# A nanobody against EthD, change by change

The target was the ethyl tert-butyl ether degradation protein EthD from Spongiibacteraceae.

Target sequence: MIKVSLMYPYSPDGKFDHEYYKNRHLPLIQEKMGRSCLKYTIDRGVCGDAPNTNPLYIACCHIYSDSIESFYAGFGPRRREIIADVIHYTNISPQMQISDVV

Starting nanobody, numbered sequentially along the chain: QVQLQESGGGSVQAGGSLKLSCAASGRTSIFDVFGWFRQAPGQDREFVATILIDGSTEYADSVKGRFTISRDNAKNTGYLQMNSLKPEDTAVYYCAALDVELFFKSKQTIYWGQGTQVTVSS

Modelled complex:
Amino acid sequence: MIKVSLMYPYSPDGKFDHEYYKNRHLPLIQEKMGRSCLKYTIDRGVCGDAPNTNPLYIACCHIYSDSIESFYAGFGPRRREIIADVIHYTNISPQMQISDVV
Amino acid sequence: QVQLQESGGGSVQAGGSLKLSCAASGRTSIFDVFGWFRQAPGQDREFVATILIDGSTEYADSVKGRFTISRDNAKNTGYLQMNSLKPEDTAVYYCAALDVELFFKSKQTIYWGQGTQVTVSS
């Protein structure tokens, strides 16, 4: 099982609509990917490594798939529709990492 | 260097019309998405409309039936026709554009214009 993490860096000028992300964008991803998206989680950044510090990421999501092949089989044909929706909730370009779940 | 330049803003009486343009420069490839957003003083920026490269559109409920988004792919330009304007439509209007293919390449994929003022008098 692998996980694809999309992490939106915090910045003073960054805008992020957490309600749209949770209620519209991630449900859209699940719909478009079908069974290739086993589950997802969503994080709202709170702080960094000390209290009262800005978080490194204002928001993150984690999309779980059986394999990298399974992820791209679900995401690839639908990537334009999914990524086009980003403009609705943020002006931030995310960082992406794919990890094994050990 | 990619730039988005809005134009066509100004002052109009309630019930009037304006057409906004968003011209993209500094690249030869066509954006996958053009979008319009607006921000009134003391308010959060809100979604107005988007249009995809295939012509499909989405509108905020507050503007449906009054606003029409369009694009000219040959000119890499987005447009917003605003009809039946209300004082509540008064805001700075921002153009946005997105390139889907660059999204995961850790490059700037979302571009924003500087905004154009729209003022609707009662």

All structures and binding outcomes described here were computed by a structure prediction model, not measured.

## The CDR loops and the target's helical face

The first trial, E101N in CDR3, left the modelled interface about as good as before. The binder's E101 had formed a salt bridge with target R79, whereas the neutral asparagine only grazed R79 and R80. That charge pair therefore seemed dispensable here. The starting sequence remained the working design.

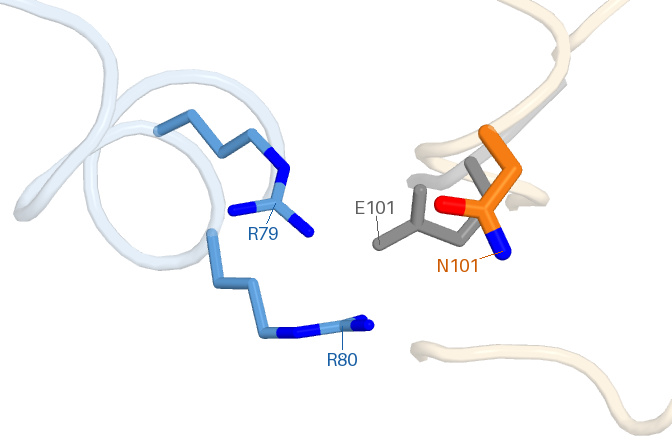
Binder change E101N near target R79 and R80, with the old side chain in gray, the new one in orange and target residues in blue. Throughout, dashed lines are the polar contacts of just the one model drawn; the discussion ignores those that don't recur across predictions.

With L52F in CDR2, the nanobody was about as likely to bind, by the model. The leucine had only brushed target A84, while the larger ring rested against both R80 and A84. Binder F37, L98 and I110 also picked up contacts. The extra packing brought no clear benefit, and the change was not kept.

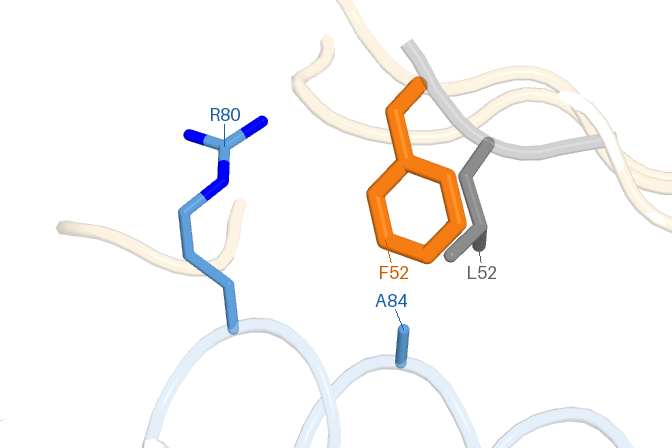
Binder change L52F beside target R80 and A84.

Trial 3 combined G35K/F104K, and the modelled interface deteriorated sharply, leaving no reliable placement for the nanobody. Binder G35 in CDR1 had lain just within reach of target I87, and F104 in CDR3 had nestled against target L6, F75, I83 and M96. Each change put a long, charged side chain beside hydrophobic residues, so either could have been responsible. Both were discarded.

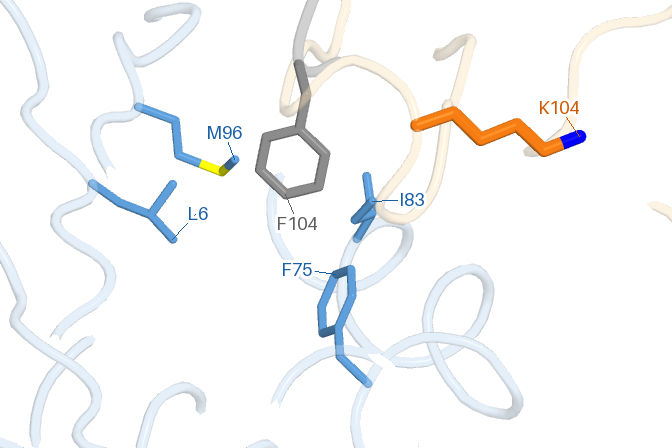
Binder change F104K, laid onto the earlier design's pose, with target L6, F75, I83 and M96.

A96M/F104L, both in CDR3, made little difference to the modelled interface. The methionine reached target I87, which the alanine had not steadily touched, while the leucine kept only F75 of the phenylalanine's partners. Binder S106 gained a hydrogen bond to the backbone of target M96, and binder L98 lost I87. Gains may have offset losses, and the working design stayed as it was.

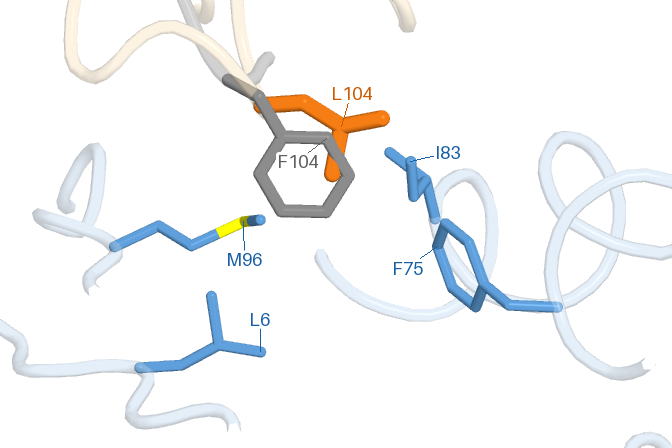
Binder change F104L with target L6, F75, I83 and M96.

## Around target D85 and I87

After L52R, the nanobody was more likely to bind, by the model. The arginine lay against target A84 and formed a salt bridge with D85. Binder T50 replaced E58 as the hydrogen-bond partner of target H88, and the backbone of binder S106 bonded to target S93. Since phenylalanine had also reached A84 without helping, the positive charge was the likelier benefit, especially as target D85 had started out close to the like-charged binder E58. This variant became the working design.

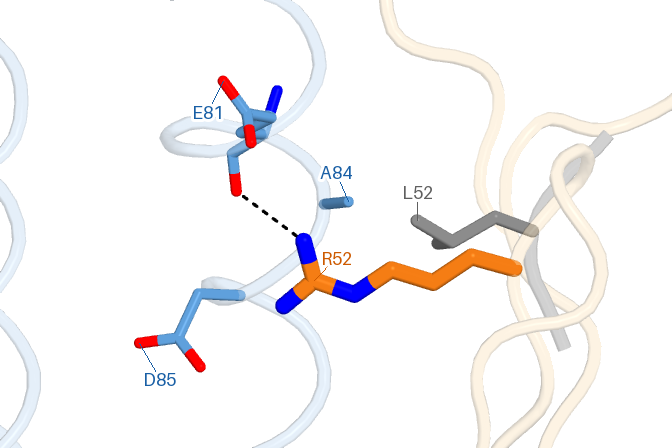
Binder change L52R near target E81, A84 and D85.

G35D, tried alone, made binding far less likely, by the model, and no dependable pose emerged. Glycine has no side chain, so an aspartate here probably brought both unwanted bulk and a poorly solvated charge next to target I87. The same reasoning could apply to the earlier lysine. The glycine was retained.

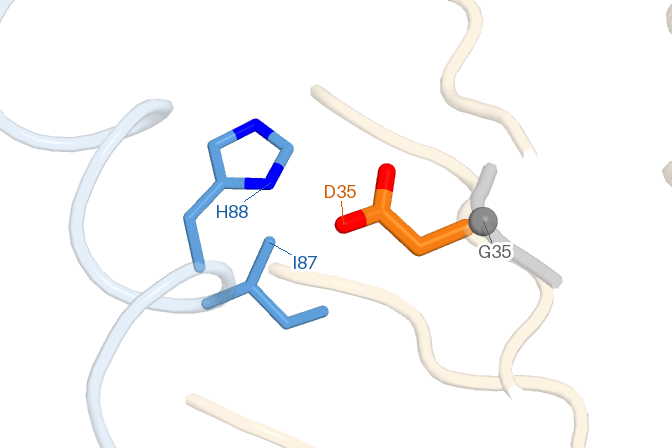
Binder change G35D beside target I87 and H88.

The modelled interface also deteriorated severely with G35K/F103Y/I110V, which the model could not place with confidence. In CDR3, F103 had contacted target I83, V86 and P94, and I110 had contacted I87. The result could not be divided among the changes, although every variant so far with a charge at binder position 35 had lost its pose. None was carried forward.

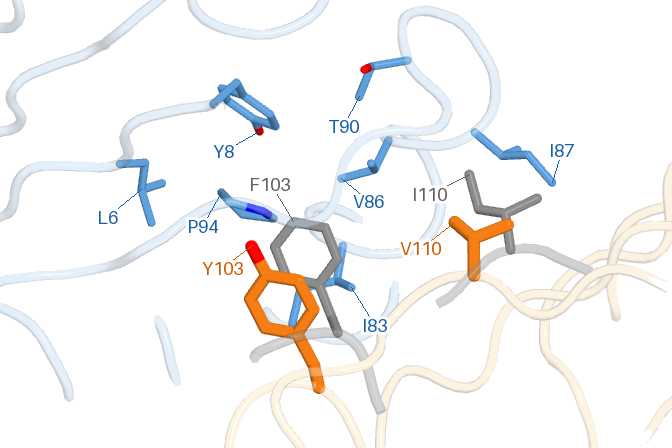
Binder changes F103Y and I110V with target L6, Y8, I83, V86, I87, T90 and P94.

Trial 8 shortened two CDR3 side chains, L98V/I110V, and the modelled interface improved. Both old residues had leaned on target I87, and both valines touched V86 as well. Binder V100 gained target A84, and T109 gained V86. Binder E58 took back the bond to target H88 from T50, while R52 left A84. Smaller hydrophobic groups may have let the loop settle closer to the helix, though neither change was isolated. Both entered the working design.

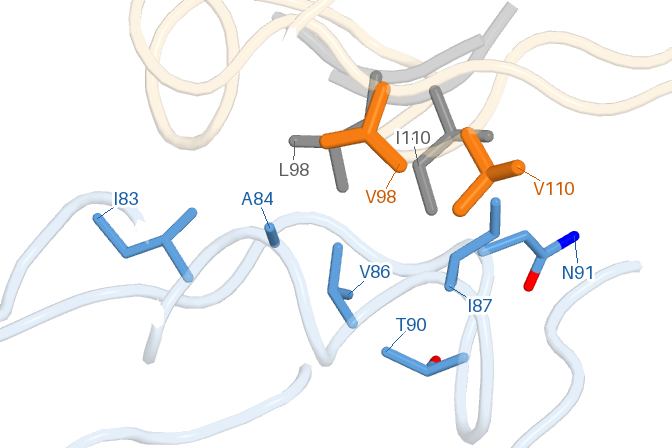
Binder changes L98V and I110V with target I83, A84, V86, I87, T90 and N91.

## CDR3 between the target's strands and loop

F104P/T109E left the nanobody much less likely to bind, by the model, with no trustworthy pose. Binder F104 had been resting on target L6, P94 and M96. Binder T109 had touched target V86 and S93 and hydrogen-bonded to the backbone of T90. Proline removed the ring and restricted the backbone, while glutamate put a charge near a valine. Either might have been disruptive, and the pair was dropped.

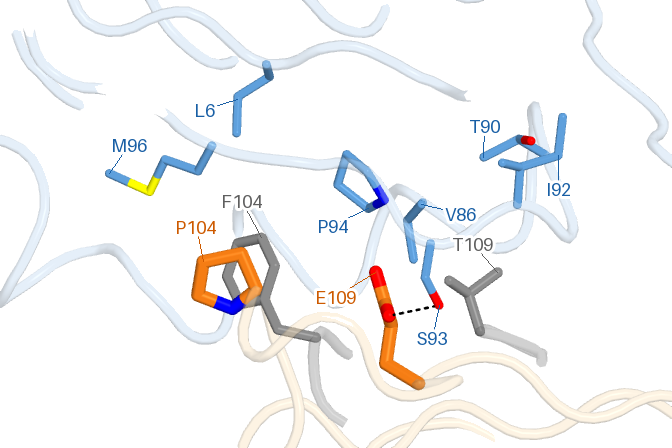
Binder changes T109E and F104P with target L6, V86, T90, I92, S93, P94 and M96.

With T109S alone, the modelled interface deteriorated. The serine made a hydrogen bond to target S93 through its backbone, but gave up the threonine's packing and its bond to T90. Binder V100 lost target A84, V110 lost I87 and S106 lost its bond to S93. New contacts from binder F104 to target F75, and from V110 and W112 to N91, apparently did not compensate. Threonine's methyl group may have helped seat this version of the loop, and the working design kept it.

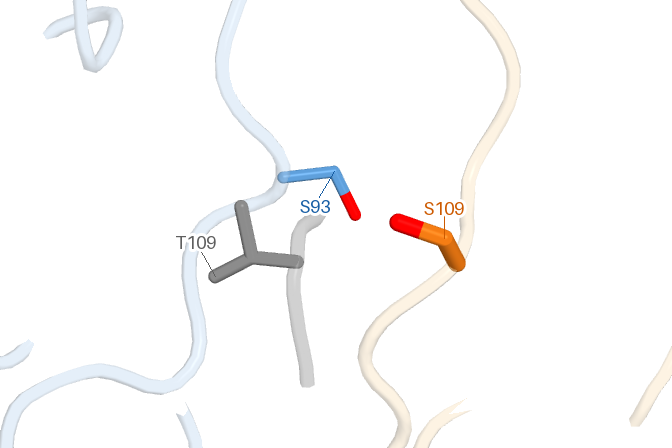
Binder change T109S beside target S93, with the old binder laid onto the new pose.

Trial 11 introduced R52Y/E58D/F104L and made binding much less likely, by the model. The tyrosine touched target A84 but lacked the hydrogen bond that R52 had by then formed with the backbone of target E81. The shorter aspartate, also in CDR2, lost the salt bridge to target R24 and the hydrogen bond to H88. The leucine met only target I83, and binder S106 and T109 shed contacts too. With losses so widespread, no single cause stood out, and the variant was set aside.

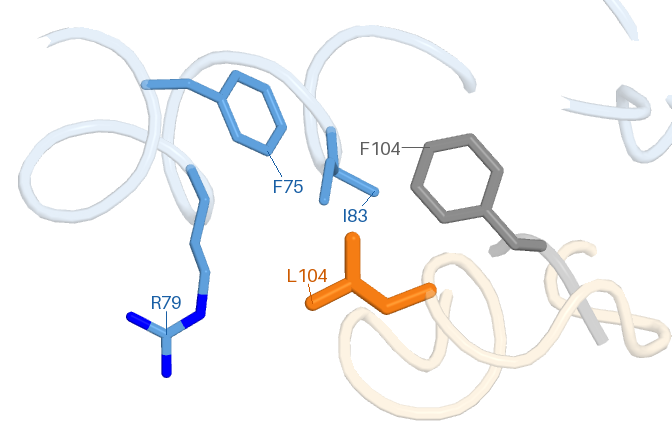
Binder change F104L with target F75, R79 and I83, with the old binder laid onto the new pose.

Adding a hydroxyl through F103Y caused the modelled interface to deteriorate. The tyrosine preserved the packing against target I83, V86 and P94 and the backbone bond to S93, and even added a hydrogen bond to target Y8. The contacts did not explain the result, although burying a polar group can cost more than its new bond repays. Phenylalanine stayed.

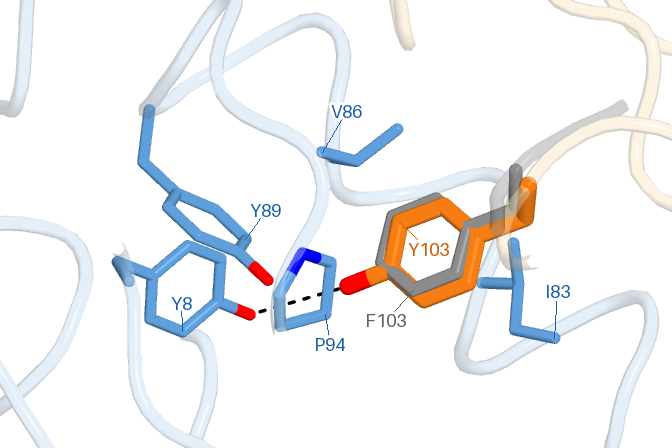
Binder change F103Y among target Y8, I83, V86, Y89 and P94.

The nanobody carrying F104W was less likely to bind, by the model. The tryptophan kept target L6 and M96 and exchanged P94 for F75 and I83. Farther along CDR3, S106 lost its bond to target S93 and T109 lost V86. The larger ring may have fitted only by displacing the rest of the loop. It was not adopted.

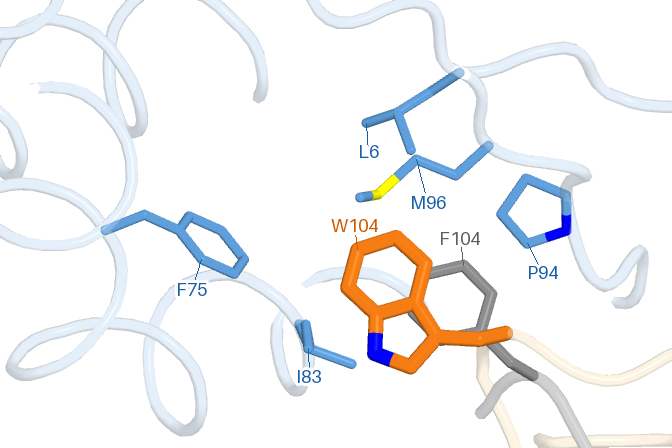
Binder change F104W with target L6, F75, I83, P94 and M96.

V33I/V110I, in CDR1 and CDR3 respectively, produced a large deterioration in the modelled interface. Binder I33 touched target A84 and I87 just as the valine had, while the restored I110 kept V86 but traded I87 for N91. Binder V100 lost target A84 and gained R79, F104 gained I83, and T109 lost its packing against V86 and S93. The pattern suggested that added bulk had shifted CDR3, without showing which change mattered more. Both valines remained.

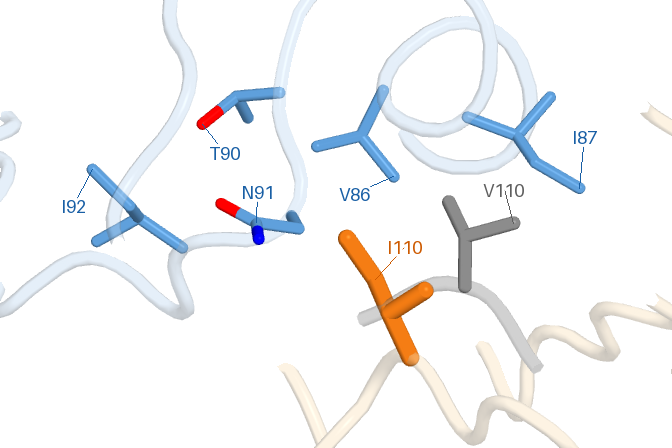
Binder change V110I with target V86, I87, T90, N91 and I92.

By the model, F103I/F104L/K107Y was far less likely to bind, and its position on the target was unresolved. Both rings that had covered the patch around target L6, I83, V86, P94 and M96 were gone, whereas binder K107 had only skimmed target N91 and S93. Losing the aromatic pair was a plausible cause, but the tyrosine could not be ruled out. The working design was unchanged.

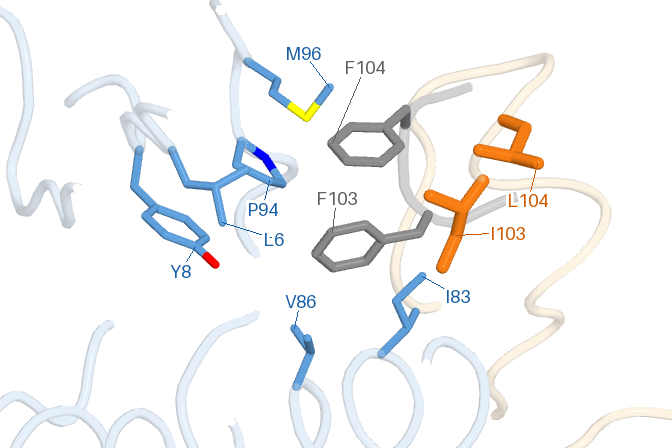
Binder changes F103I and F104L with target L6, Y8, I83, V86, P94 and M96.

Trial 16 tested F104M, and the modelled interface deteriorated. The methionine left target L6, P94 and M96 and made only glancing contact with I83, while binder T109 again lost target V86. Hydrophobicity alone seemed insufficient, perhaps because a flexible chain filled this site less well than a flat ring. F104 was kept.

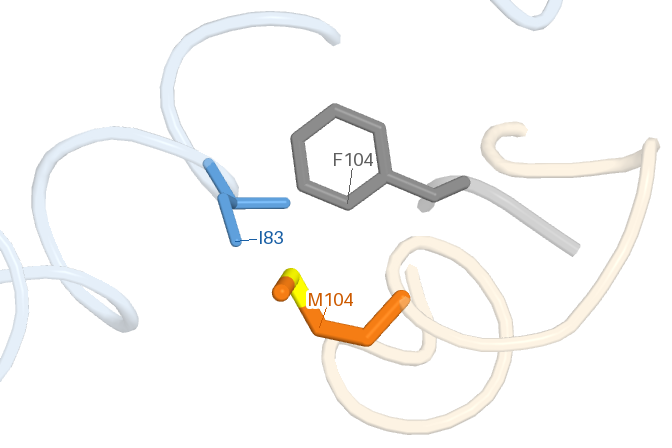
Binder change F104M near target I83, with the old binder laid onto the new pose.

## The target loop around S93 and the neighboring helix

K107P in CDR3 made the nanobody more likely to bind, by the model. Lysine and proline both had only marginal contact with target N91 and S93, so the contacts offered no explanation. Proline limits backbone motion and may have held CDR3 in a shape suited to the target. It joined the working design.

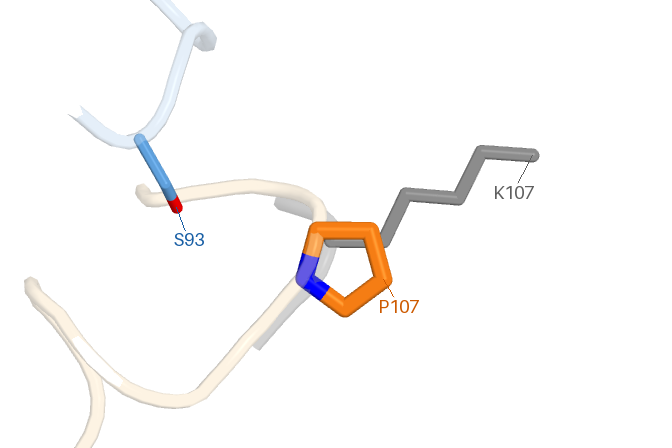
Binder change K107P near target S93.

With E58D/A96D/T109L, the modelled interface deteriorated drastically and no credible pose remained. Binder E58 had engaged target R24 and H88, and A96 had come to rest on I87. Binder T109 had touched target V86, N91 and S93 and bonded to the backbones of T90 and N91. A shortened acid, a charge beside I87 and a lost hydroxyl were all possible causes. The variant was abandoned.

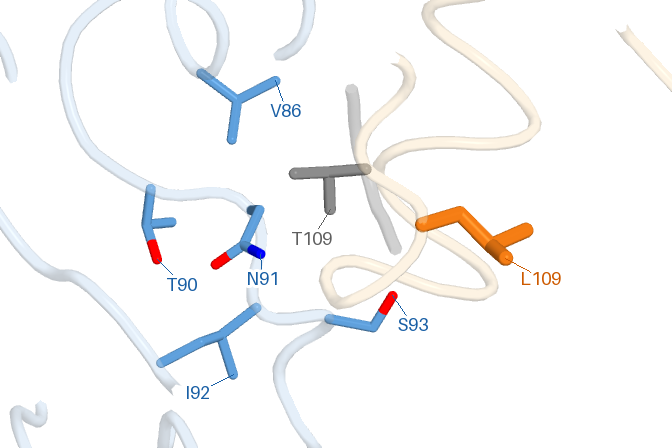
Binder change T109L, laid onto the earlier design's pose, with target V86, T90, N91, I92 and S93.

Trial 19 brought together D32S/V100I/T109S, and the modelled interface improved. In CDR1, S32 gave up the aspartate's salt bridge with target R80. I100 kept the valine's partners, target R80, I83 and A84, with a larger hydrophobic side chain. S109 exchanged the threonine's contacts for side-chain and backbone hydrogen bonds to target S93. Binder F37 and R45 gained contact with target H88, and F104 with F75, while V33 and T50 lost I87 and E58 lost its bond to H88.

Because T109S alone had been unfavorable earlier, either its effect depended on the surrounding residues or the other changes outweighed it. All three were carried forward.

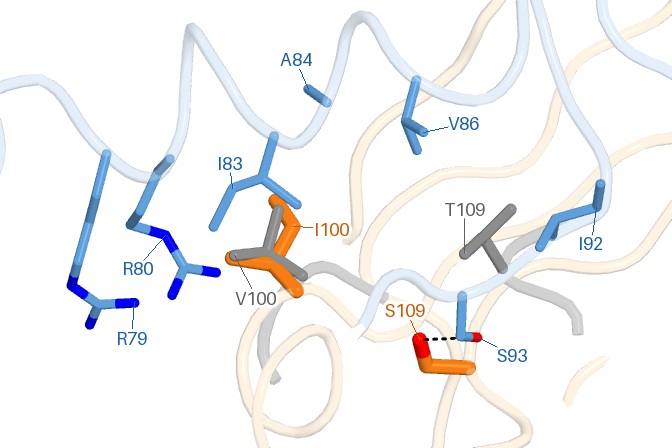
Binder changes V100I and T109S with target R79, R80, I83, A84, V86, I92 and S93.

## What the target asks of a binder

The best design overall carried D32S/L52R/L98V/V100I/K107P/T109S/I110V. By the model, it was far more likely to bind than the starting nanobody, and its interface was predicted with confidence.

Final sequence: QVQLQESGGGSVQAGGSLKLSCAASGRTSIFSVFGWFRQAPGQDREFVATIRIDGSTEYADSVKGRFTISRDNAKNTGYLQMNSLKPEDTAVYYCAAVDIELFFKSPQSVYWGQGTQVTVSS

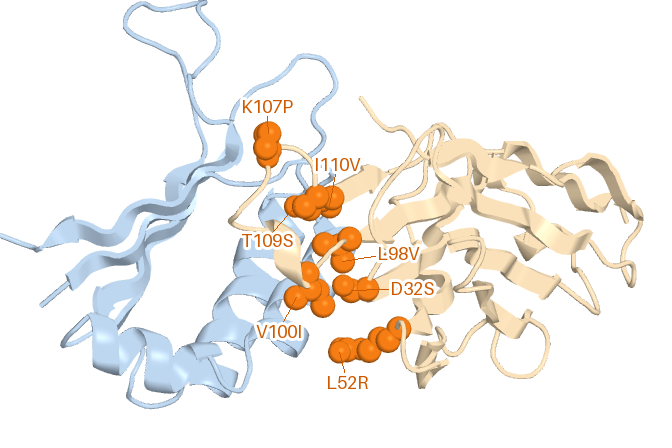
The final complex, with the target in pale blue, the binder in pale orange and side chains that differ from the start as orange spheres.

The predictions favored a hydrophobic CDR3 with closely matched side-chain sizes. Binder F103 covered target I83, V86 and P94, and F104 covered L6, F75, I83, P94 and M96. Phenylalanine did better than tyrosine at 103 and better than tryptophan or methionine at 104, where leucine was tolerated only alongside A96M. Along target R80 to I87, the favored binder residues were compact and nonpolar: V33, A96, V98, I100 and V110. Framework F37, R45 and F47 met target H88, and W112 lay against target K15 and Y89 to N91.

Around that core, the predictions favored proline at binder position 107 and a small hydroxyl-bearing residue at 109, near target S93. Arginine helped at binder position 52, although it had no steady contact in the final complex. Salt bridges to target R79 and R80 appeared less important, even though binder E101 ended up forming them.

The model's results argued most strongly against a charged side chain in place of binder G35, beside target I87. They also cautioned against charging or enlarging the other hydrophobic contacts, where an extra touch or hydrogen bond did not reliably improve predicted binding.